Researcher: The target is large ribosomal subunit protein bL21 from Acidimicrobiales.

Target sequence: MYAVVISGGKQYRVEEDQVLDVELVGEEGSSVDLVPVMLVDGKTVLATPSELQDVEVKAEILGRKKGKKINGFTYKNKSNQRRRWGHRQNYNEIKITQISRKS

Starting minibinder sequence: DDDDEELFLSSEEYVRLIRRVLERLLKRRLAKAGSGAAKAKVRRKYRKALSIARSVADNFPETIIEKETLEEEAFDLFEAVQ

Folding the sequences together gives this model.
Amino acid sequence: MYAVVISGGKQYRVEEDQVLDVELVGEEGSSVDLVPVMLVDGKTVLATPSELQDVEVKAEILGRKKGKKINGFTYKNKSNQRRRWGHRQNYNEIKITQISRKS
Amino acid sequence: DDDDEELFLSSEEYVRLIRRVLERLLKRRLAKAGSGAAKAKVRRKYRKALSIARSVADNFPETIIEKETLEEEAFDLFEAVQ
């Protein structure tokens, strides 16, 4: 089972107990709810708002990372590339503690 | 240092790229289908997967997504729908 969540405009594919780096979402030691846009559970896919309203994705913020370079080849726009290039980005390291759904 | 390609997509572009992956899957699965009923099922899966992708895209005007994640979403949509 995995979910796709959107945070800071970016989609992340996540599984329970996974640790990943995301754009800042909160303070170290806090818990956050991530917004699902899709849940894939074996042969079941939930992707409509009514289906997803019962889906919870919870994460614990493990810490903050600084200085990670953003290298993006944007799909279309070379001029926007520089806006992200050359700036240090702050990230949170998070652990996915729960992906659940109501039946 | 950054190996992953991030795509900055409108919702329309997101659906379009998902559709490209689904069309490749459709072509491969139709070639392997041994009956008209099996082909009809494959076409139904394609249409349903694309409809779900449009529903996903309704949740955002634009998105950033890694190319591999987008391709995995399309594949998993196609495999999971009936």
């Amino acid at each position: 089972m995995y979910a796709v969540v959107i945070s800071g405009g970016k989609q992340y594919r996540v599984e329970e107990d996974q640790v990943l780096d995301v754009e800042l979402v909160g303070e170290e030691g806090s818990s956050v709810d991530l917004v699902p846009v899709m849940l894939v559970d074996g042969k079941t896919v939930l992707a409509t708002p009514s289906e997803l309203q019962d889906v919870e994705v919870k994460a614990e913020i493990l810490g903050r990372k600084k200085g990670k370079k953003i290298n993006g080849f944007t799909y279309k726009n070379k001029s926007n590339q520089r806006r992200r290039w050359g700036h240090r980005q702050n990230y949170n390291e998070i652990k996915i503690t729960q992906i659940s759904r109501k039946s | 240092d950054d190996d992953d390609e991030e795509l900055f997509l409108s919702s329309e572009e997101y659906v379009r790229l998902i559709r490209r992956v689904l069309e490749r899957l459709l072509k491969r699965r139709l070639a392997k289908a041994g009956s008209g009923a099996a082909k009809a099922k494959v076409r139904r899966k394609y249409r349903k997967a694309l409809s779900i992708a449009r529903s996903v895209a309704d949740n955002f005007p634009e998105t950033i997504i890694e190319k591999e994640t987008l391709e995995e979403e399309a594949f998993d949509l196609f495999e999971a729908v009936q």

Modeller: All structures and binding effects here are computed predictions, not experimental measurements.

Researcher: The first trial makes L9→R and L77→I in the binder. L9 has no steady partner, while L77, in helix 3, rests against the target's M38 and V45. What happens?

Modeller: Predicted affinity decreases, and the binder cannot be placed reliably. Either the added charge or isoleucine's branching could be responsible. The starting design remains the parent.

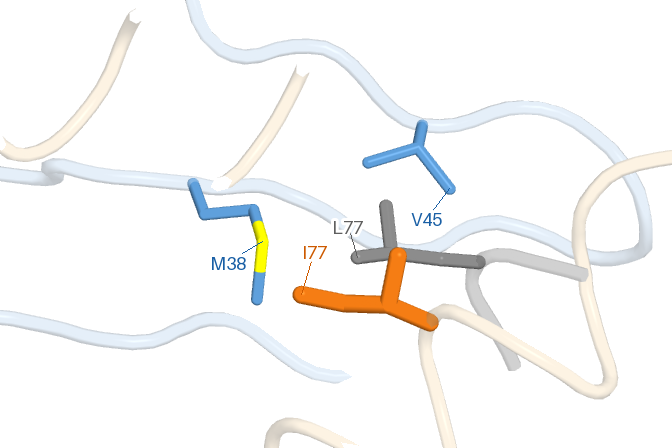
L77→I near target M38 and V45, with the old side chain gray, the new one orange and target residues blue. Throughout, dashed lines are the polar contacts of just the one model drawn; a bond that most other predictions lack is treated as absent in the text.

Researcher: What about Y14→A with S55→T? Y14 grazes the target's Q11, and S55 its A47 and T48.

Modeller: A large predicted loss, with no dependable pose. Removing the tyrosine ring may weaken the binder's own fold, but the changes aren't tested separately.

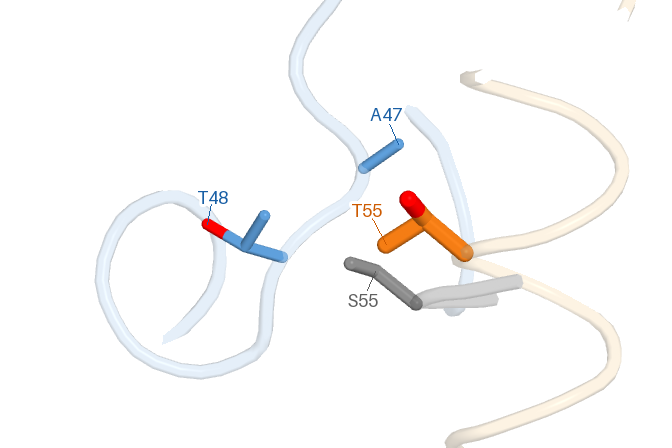
S55→T beside target A47 and T48.

Researcher: Q82→N shortens the binder's last residue, which makes no lasting target contact.

Modeller: Predicted binding is essentially unchanged. Asparagine finds no partner either, and the parent stays.

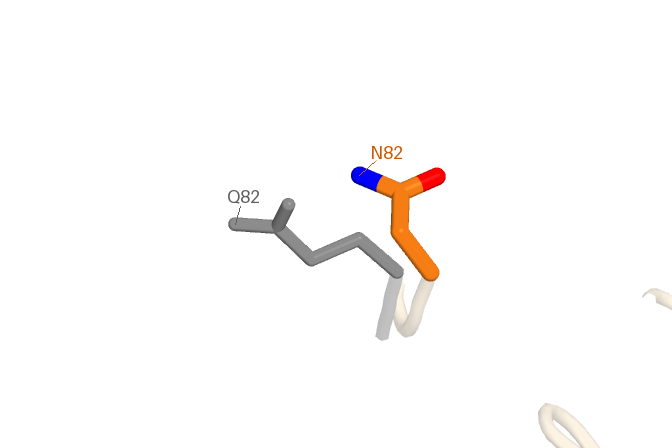
Q82→N, with no target residue close enough to draw.

Researcher: Next come N59→Q and E73→Q. N59, in helix 2, brushes target V37, A47 and P49. E73, in helix 3, lies against target V4 and M38.

Modeller: This is a better predicted binder and becomes the parent. Q59 hydrogen-bonds to the target backbone at V37 and A47, probably thanks to its longer reach, and Q73 bonds to target Q11. The pose shifts, and binder D76 loses its hydrogen bond to target Y2. Neither change can claim the gain alone.

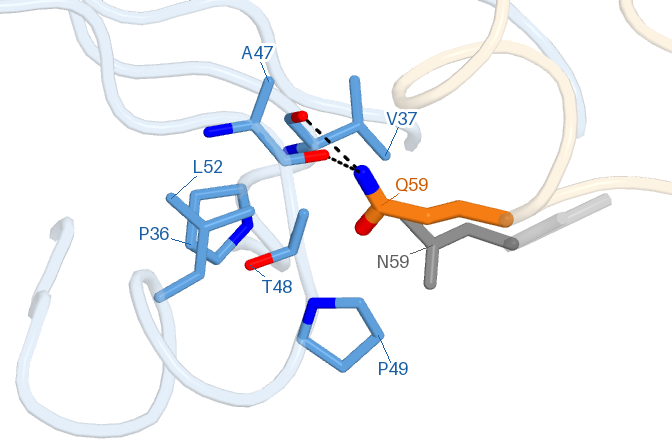
N59→Q among target V37, A47 and P49.

Researcher: And D2→A, A80→P and Q82→H? D2 is free of the target, A80 skims its V40, G42, K43 and V45, and Q82 now leans on K43.

Modeller: The variant is predicted to bind much more weakly. P80 meets K43 and V45, and H82 still touches K43, though binder E66 leaves target K10. Proline may constrain the tail awkwardly, but the cause isn't isolated.

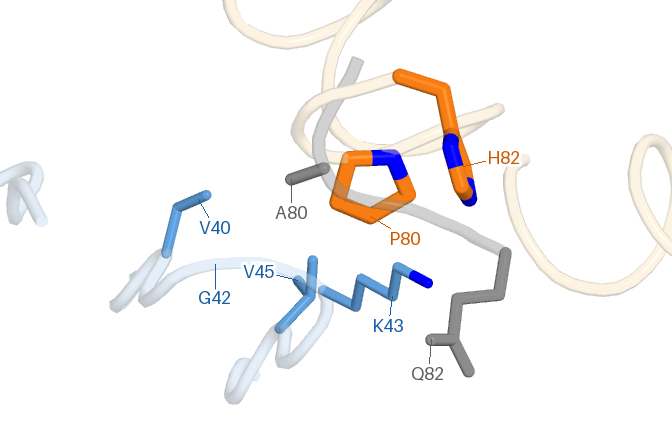
A80→P and Q82→H near target V40, K43 and V45.

Researcher: L77→E comes alone, at a leucine that now touches target V45.

Modeller: Predicted affinity falls sharply, and no reliable pose emerges. A carboxylate probably pays heavily for shedding water on this nonpolar patch.

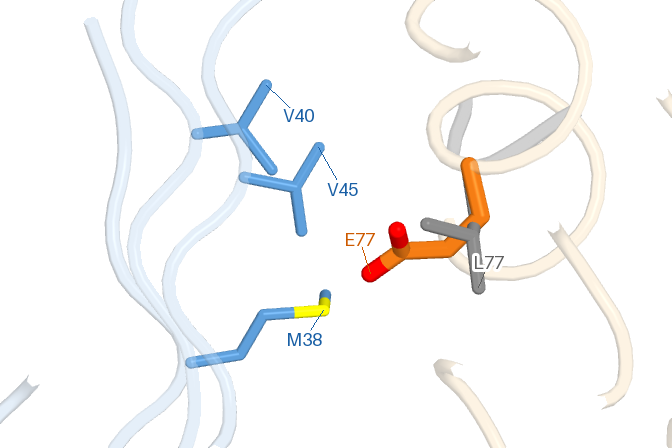
L77→E overlaid on the parent's pose, near target M38, V40 and V45.

Researcher: What of F8→Y, I64→G and D76→R? F8 grazes target Y75. I64, in strand 2, pairs backbones with target G9 and Q11 and touches K10. D76 contacts target Y2 and forms a salt bridge with R13.

Modeller: That makes a far poorer predicted binder, with its placement uncertain. Glycine could loosen the paired strand, and arginine could repel R13, but their effects can't be separated.

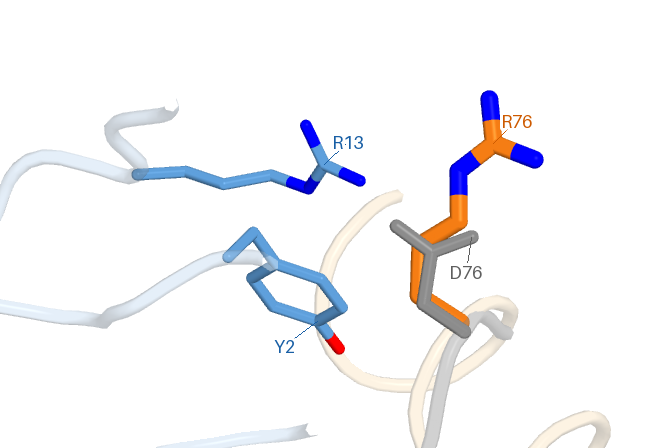
D76→R overlaid on the parent's pose, beside target Y2 and R13.

Researcher: L7→K alters a strand 1 residue with no steady hold on the target.

Modeller: The predicted loss is large, and the pose is unresolved. Contacts don't explain it; the leucine may support the binder's fold.

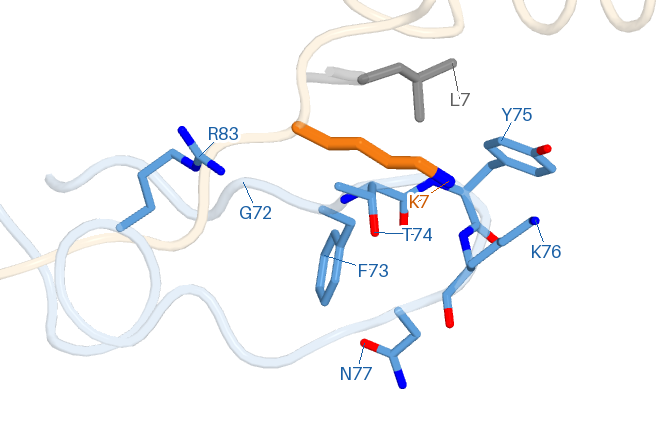
L7→K overlaid on the parent's pose, near target F73, Y75 and K76.

Researcher: D76→N removes the charge from the residue touching target Y2 and R13.

Modeller: Predicted affinity drops steeply. N76 hydrogen-bonds to Y2 and touches V40, but the salt bridge goes, the pose shifts, and binder Q59 loses its bond to target V37. The wider rearrangement may matter more than the charge itself.

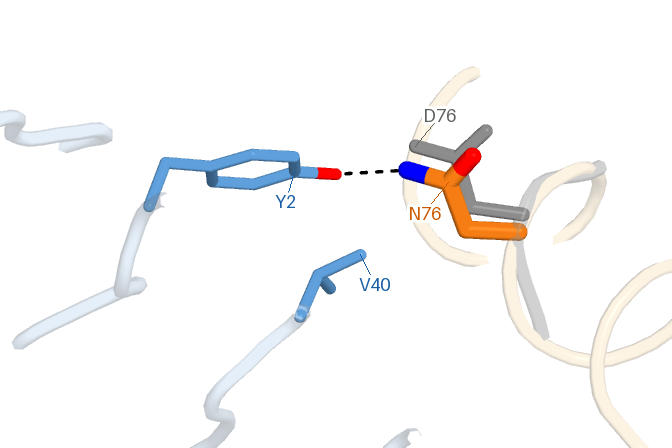
D76→N near target Y2 and V40, with the old binder overlaid on the new pose.

Researcher: Now take D2→Y, Q73→E and D76→Q. D2 touches no target residue, Q73 bonds to target Q11, and D76 meets Y2 and R13.

Modeller: Predicted binding holds level, so the parent stays. E73 returns to V4 and M38, and Q76 keeps Y2 without the salt bridge. Position 76 can therefore be neutral in this combination, perhaps because E73 restores a negative charge nearby.

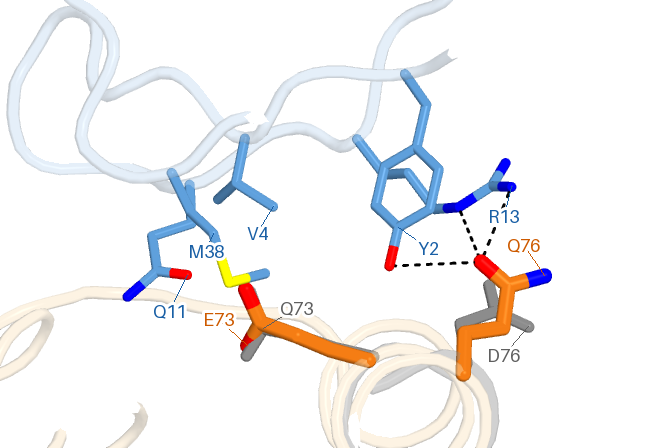
Q73→E and D76→Q among target Y2, V4, Q11, R13 and M38.

Researcher: How about S55→N, T63→V and E66→L? S55 rests on target A47, T63 hydrogen-bonds to Q11, and E66 forms a salt bridge with K10.

Modeller: This design is predicted to bind far more weakly. The pose shifts, N55 only grazes A47 and T48, V63 touches Q11 without bonding, and L66 has no partner. Binder F8 and E62 reach target R82, but that apparently fails to offset the lost polar links.

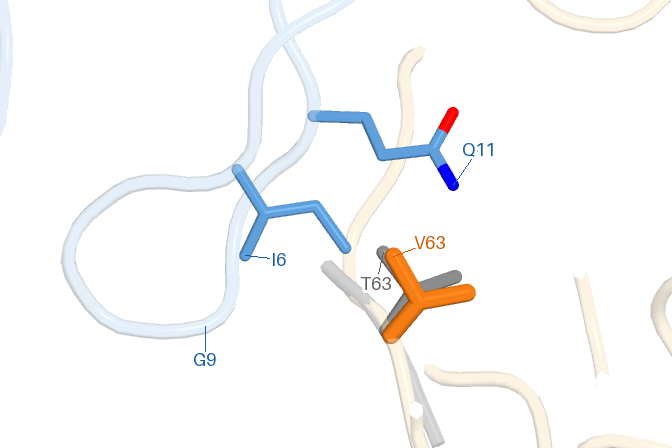
T63→V near target I6, G9 and Q11.

Researcher: L77→M returns to the leucine against target V45.

Modeller: It brings a predicted gain and is the new parent. M77 settles against target M38 as the pose shifts, bringing binder E72 to target Y2 and R13, and Q73 to V4, while E66 leaves K10. A flexible, unbranched nonpolar chain may fit this patch better.

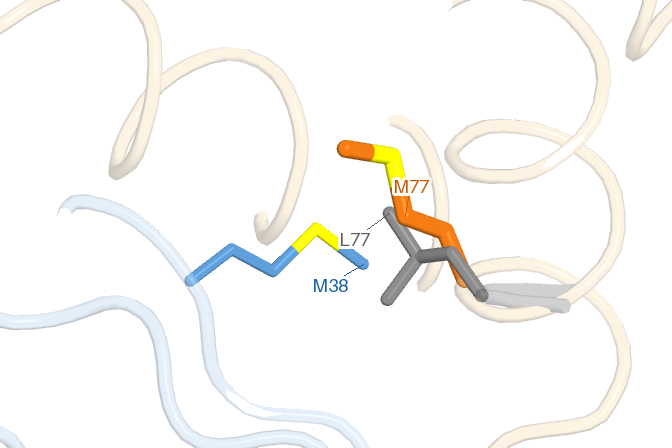
L77→M beside target M38, with the old binder overlaid on the new pose.

Researcher: What about K67→P and V81→I? K67 has no steady partner, while V81 touches target K43 and pairs with its backbone.

Modeller: There is no real predicted difference, so neither is kept. P67 stays clear of the target, and I81 preserves the pairing, as one might expect of a main-chain interaction.

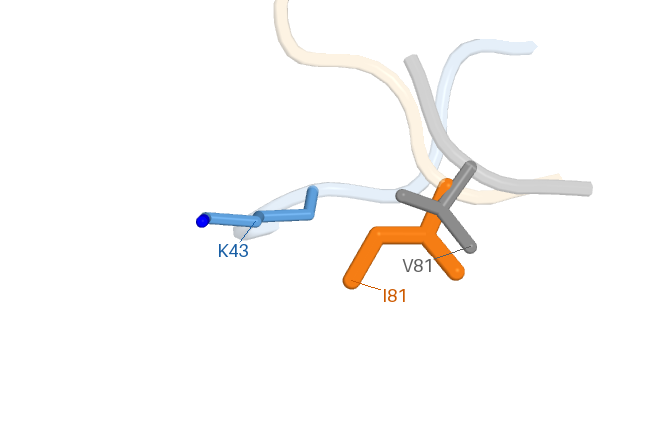
V81→I beside target K43.

Researcher: Next are I64→T, I65→V and Q82→N. I64 pairs with target G9 and Q11 and touches K10, I65 rests on Q11, and Q82 has no steady contact in this parent.

Modeller: Predicted affinity increases, and all three pass into the parent. T64 and V65, both well suited to strands, retain those contacts. N82 now touches target T44 and hydrogen-bonds to V45's backbone, though binder E79 loses its salt bridge with target K43. Q82→N alone made no difference earlier, so any benefit from it probably depends on context.

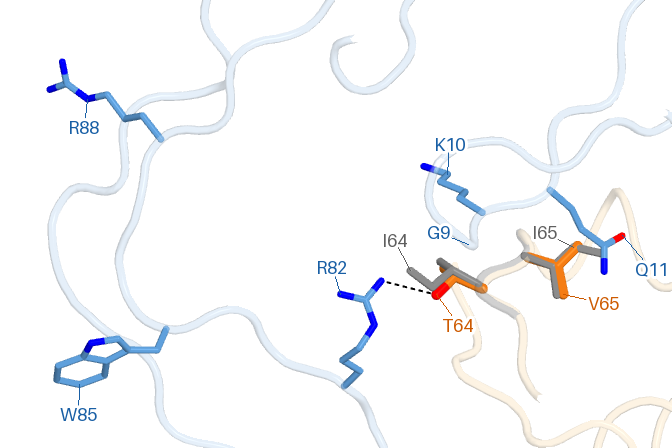
I64→T and I65→V near target G9, K10 and Q11.

Researcher: And Q59→K with F60→Y? Q59 bonds to the target backbone at V37 and A47, and F60, in a loop, lies against target I6.

Modeller: The pair gives a poorer predicted binder. Y60 touches I6 and V37, while K59 stays against V37 but loses both hydrogen bonds. Unlike glutamine, lysine's side chain cannot accept such bonds, which may contribute.

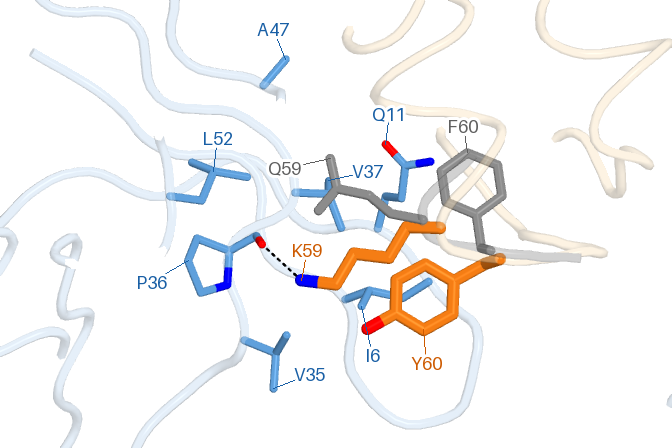
Q59→K and F60→Y near target I6, V37 and A47.

Researcher: E6→I replaces a strand 1 residue that forms a salt bridge with target K10.

Modeller: Predicted affinity hardly moves, and the parent stays. I6 only brushes K10, while binder E79 regains target K43. The original bridge seems dispensable.

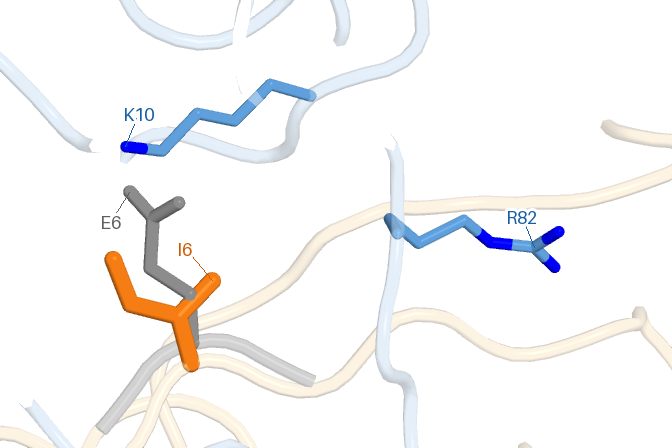
E6→I near target K10 and R82.

Researcher: Consider Y14→F, E62→D and T63→K. Y14 grazes target Q11, E62 grazes G9, and T63 both touches and hydrogen-bonds to Q11.

Modeller: That is a large predicted loss. F14 and D62 keep their light contacts, but K63 gives up Q11 and merely skims I6 and G9. As with valine there, the missing hydroxyl is a plausible cause, though neither change was made alone.

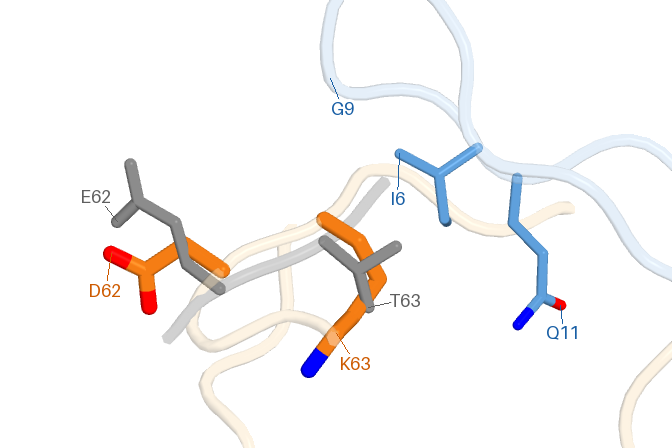
T63→K and E62→D near target I6, G9 and Q11.

Researcher: What about Y14→F with F60→N? Y14 lightly touches target Q11, and F60 rests on I6.

Modeller: The design is predicted to bind more weakly. Both contacts persist, but binder Q59 loses its bond to target V37. A small polar residue may cover I6 less well, although Y14→F could share the blame.

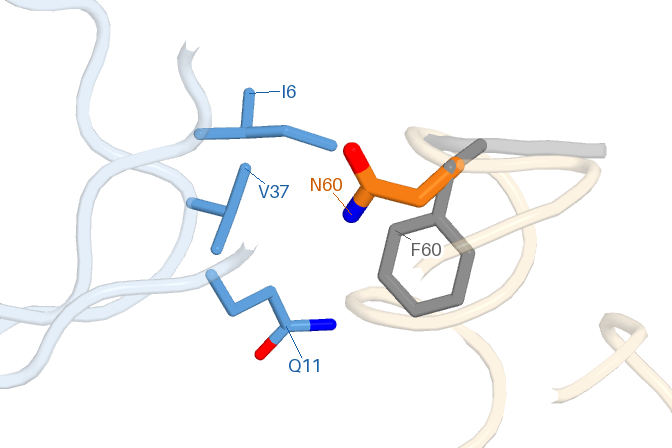
F60→N near target I6, Q11 and V37.

Researcher: Which design comes out best?

Modeller: The one carrying N59→Q, I64→T, I65→V, E73→Q, L77→M and Q82→N. It is predicted to bind far more tightly than the start, with a well-defined modelled interface.

Final sequence: DDDDEELFLSSEEYVRLIRRVLERLLKRRLAKAGSGAAKAKVRRKYRKALSIARSVADQFPETTVEKETLEEQAFDMFEAVN

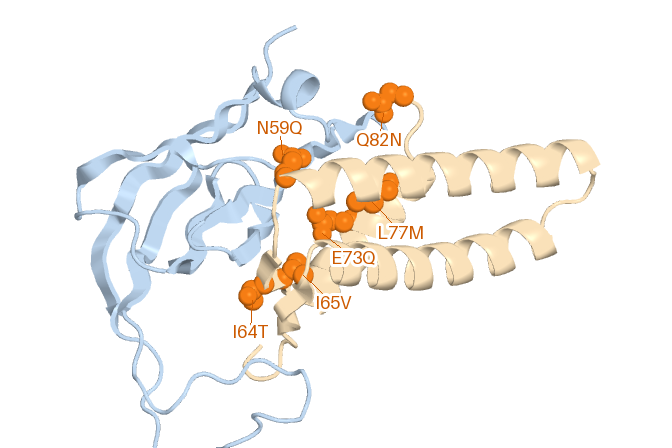
The final complex, with the target pale blue, the binder pale orange and side chains that differ from the start as orange spheres.

Researcher: So what does this target want from a binder?

Modeller: The predictions favor a binder strand paired with target G9 and Q11, with threonine at 63 to bond to Q11 and strand-forming residues at 64 and 65. They favor glutamine at 59 to reach the target backbone at V37 and A47, and nonpolar side chains for the hydrophobic surface: V56 at target V37 and M38, F60 at I6, and especially M77 at M38.

Binder E72, Q73 and D76 supply polar partners for target R13, Q11 and Y2, while V81 and N82 hold the target backbone at K43 and V45.

The clearest things to avoid are glutamate at 77, lysine at 7 despite its lack of steady contacts, and an isolated D76→N. Glycine at 64, proline at 80 and replacing T63 or Q59 are also suspect, though that evidence comes only from combined changes.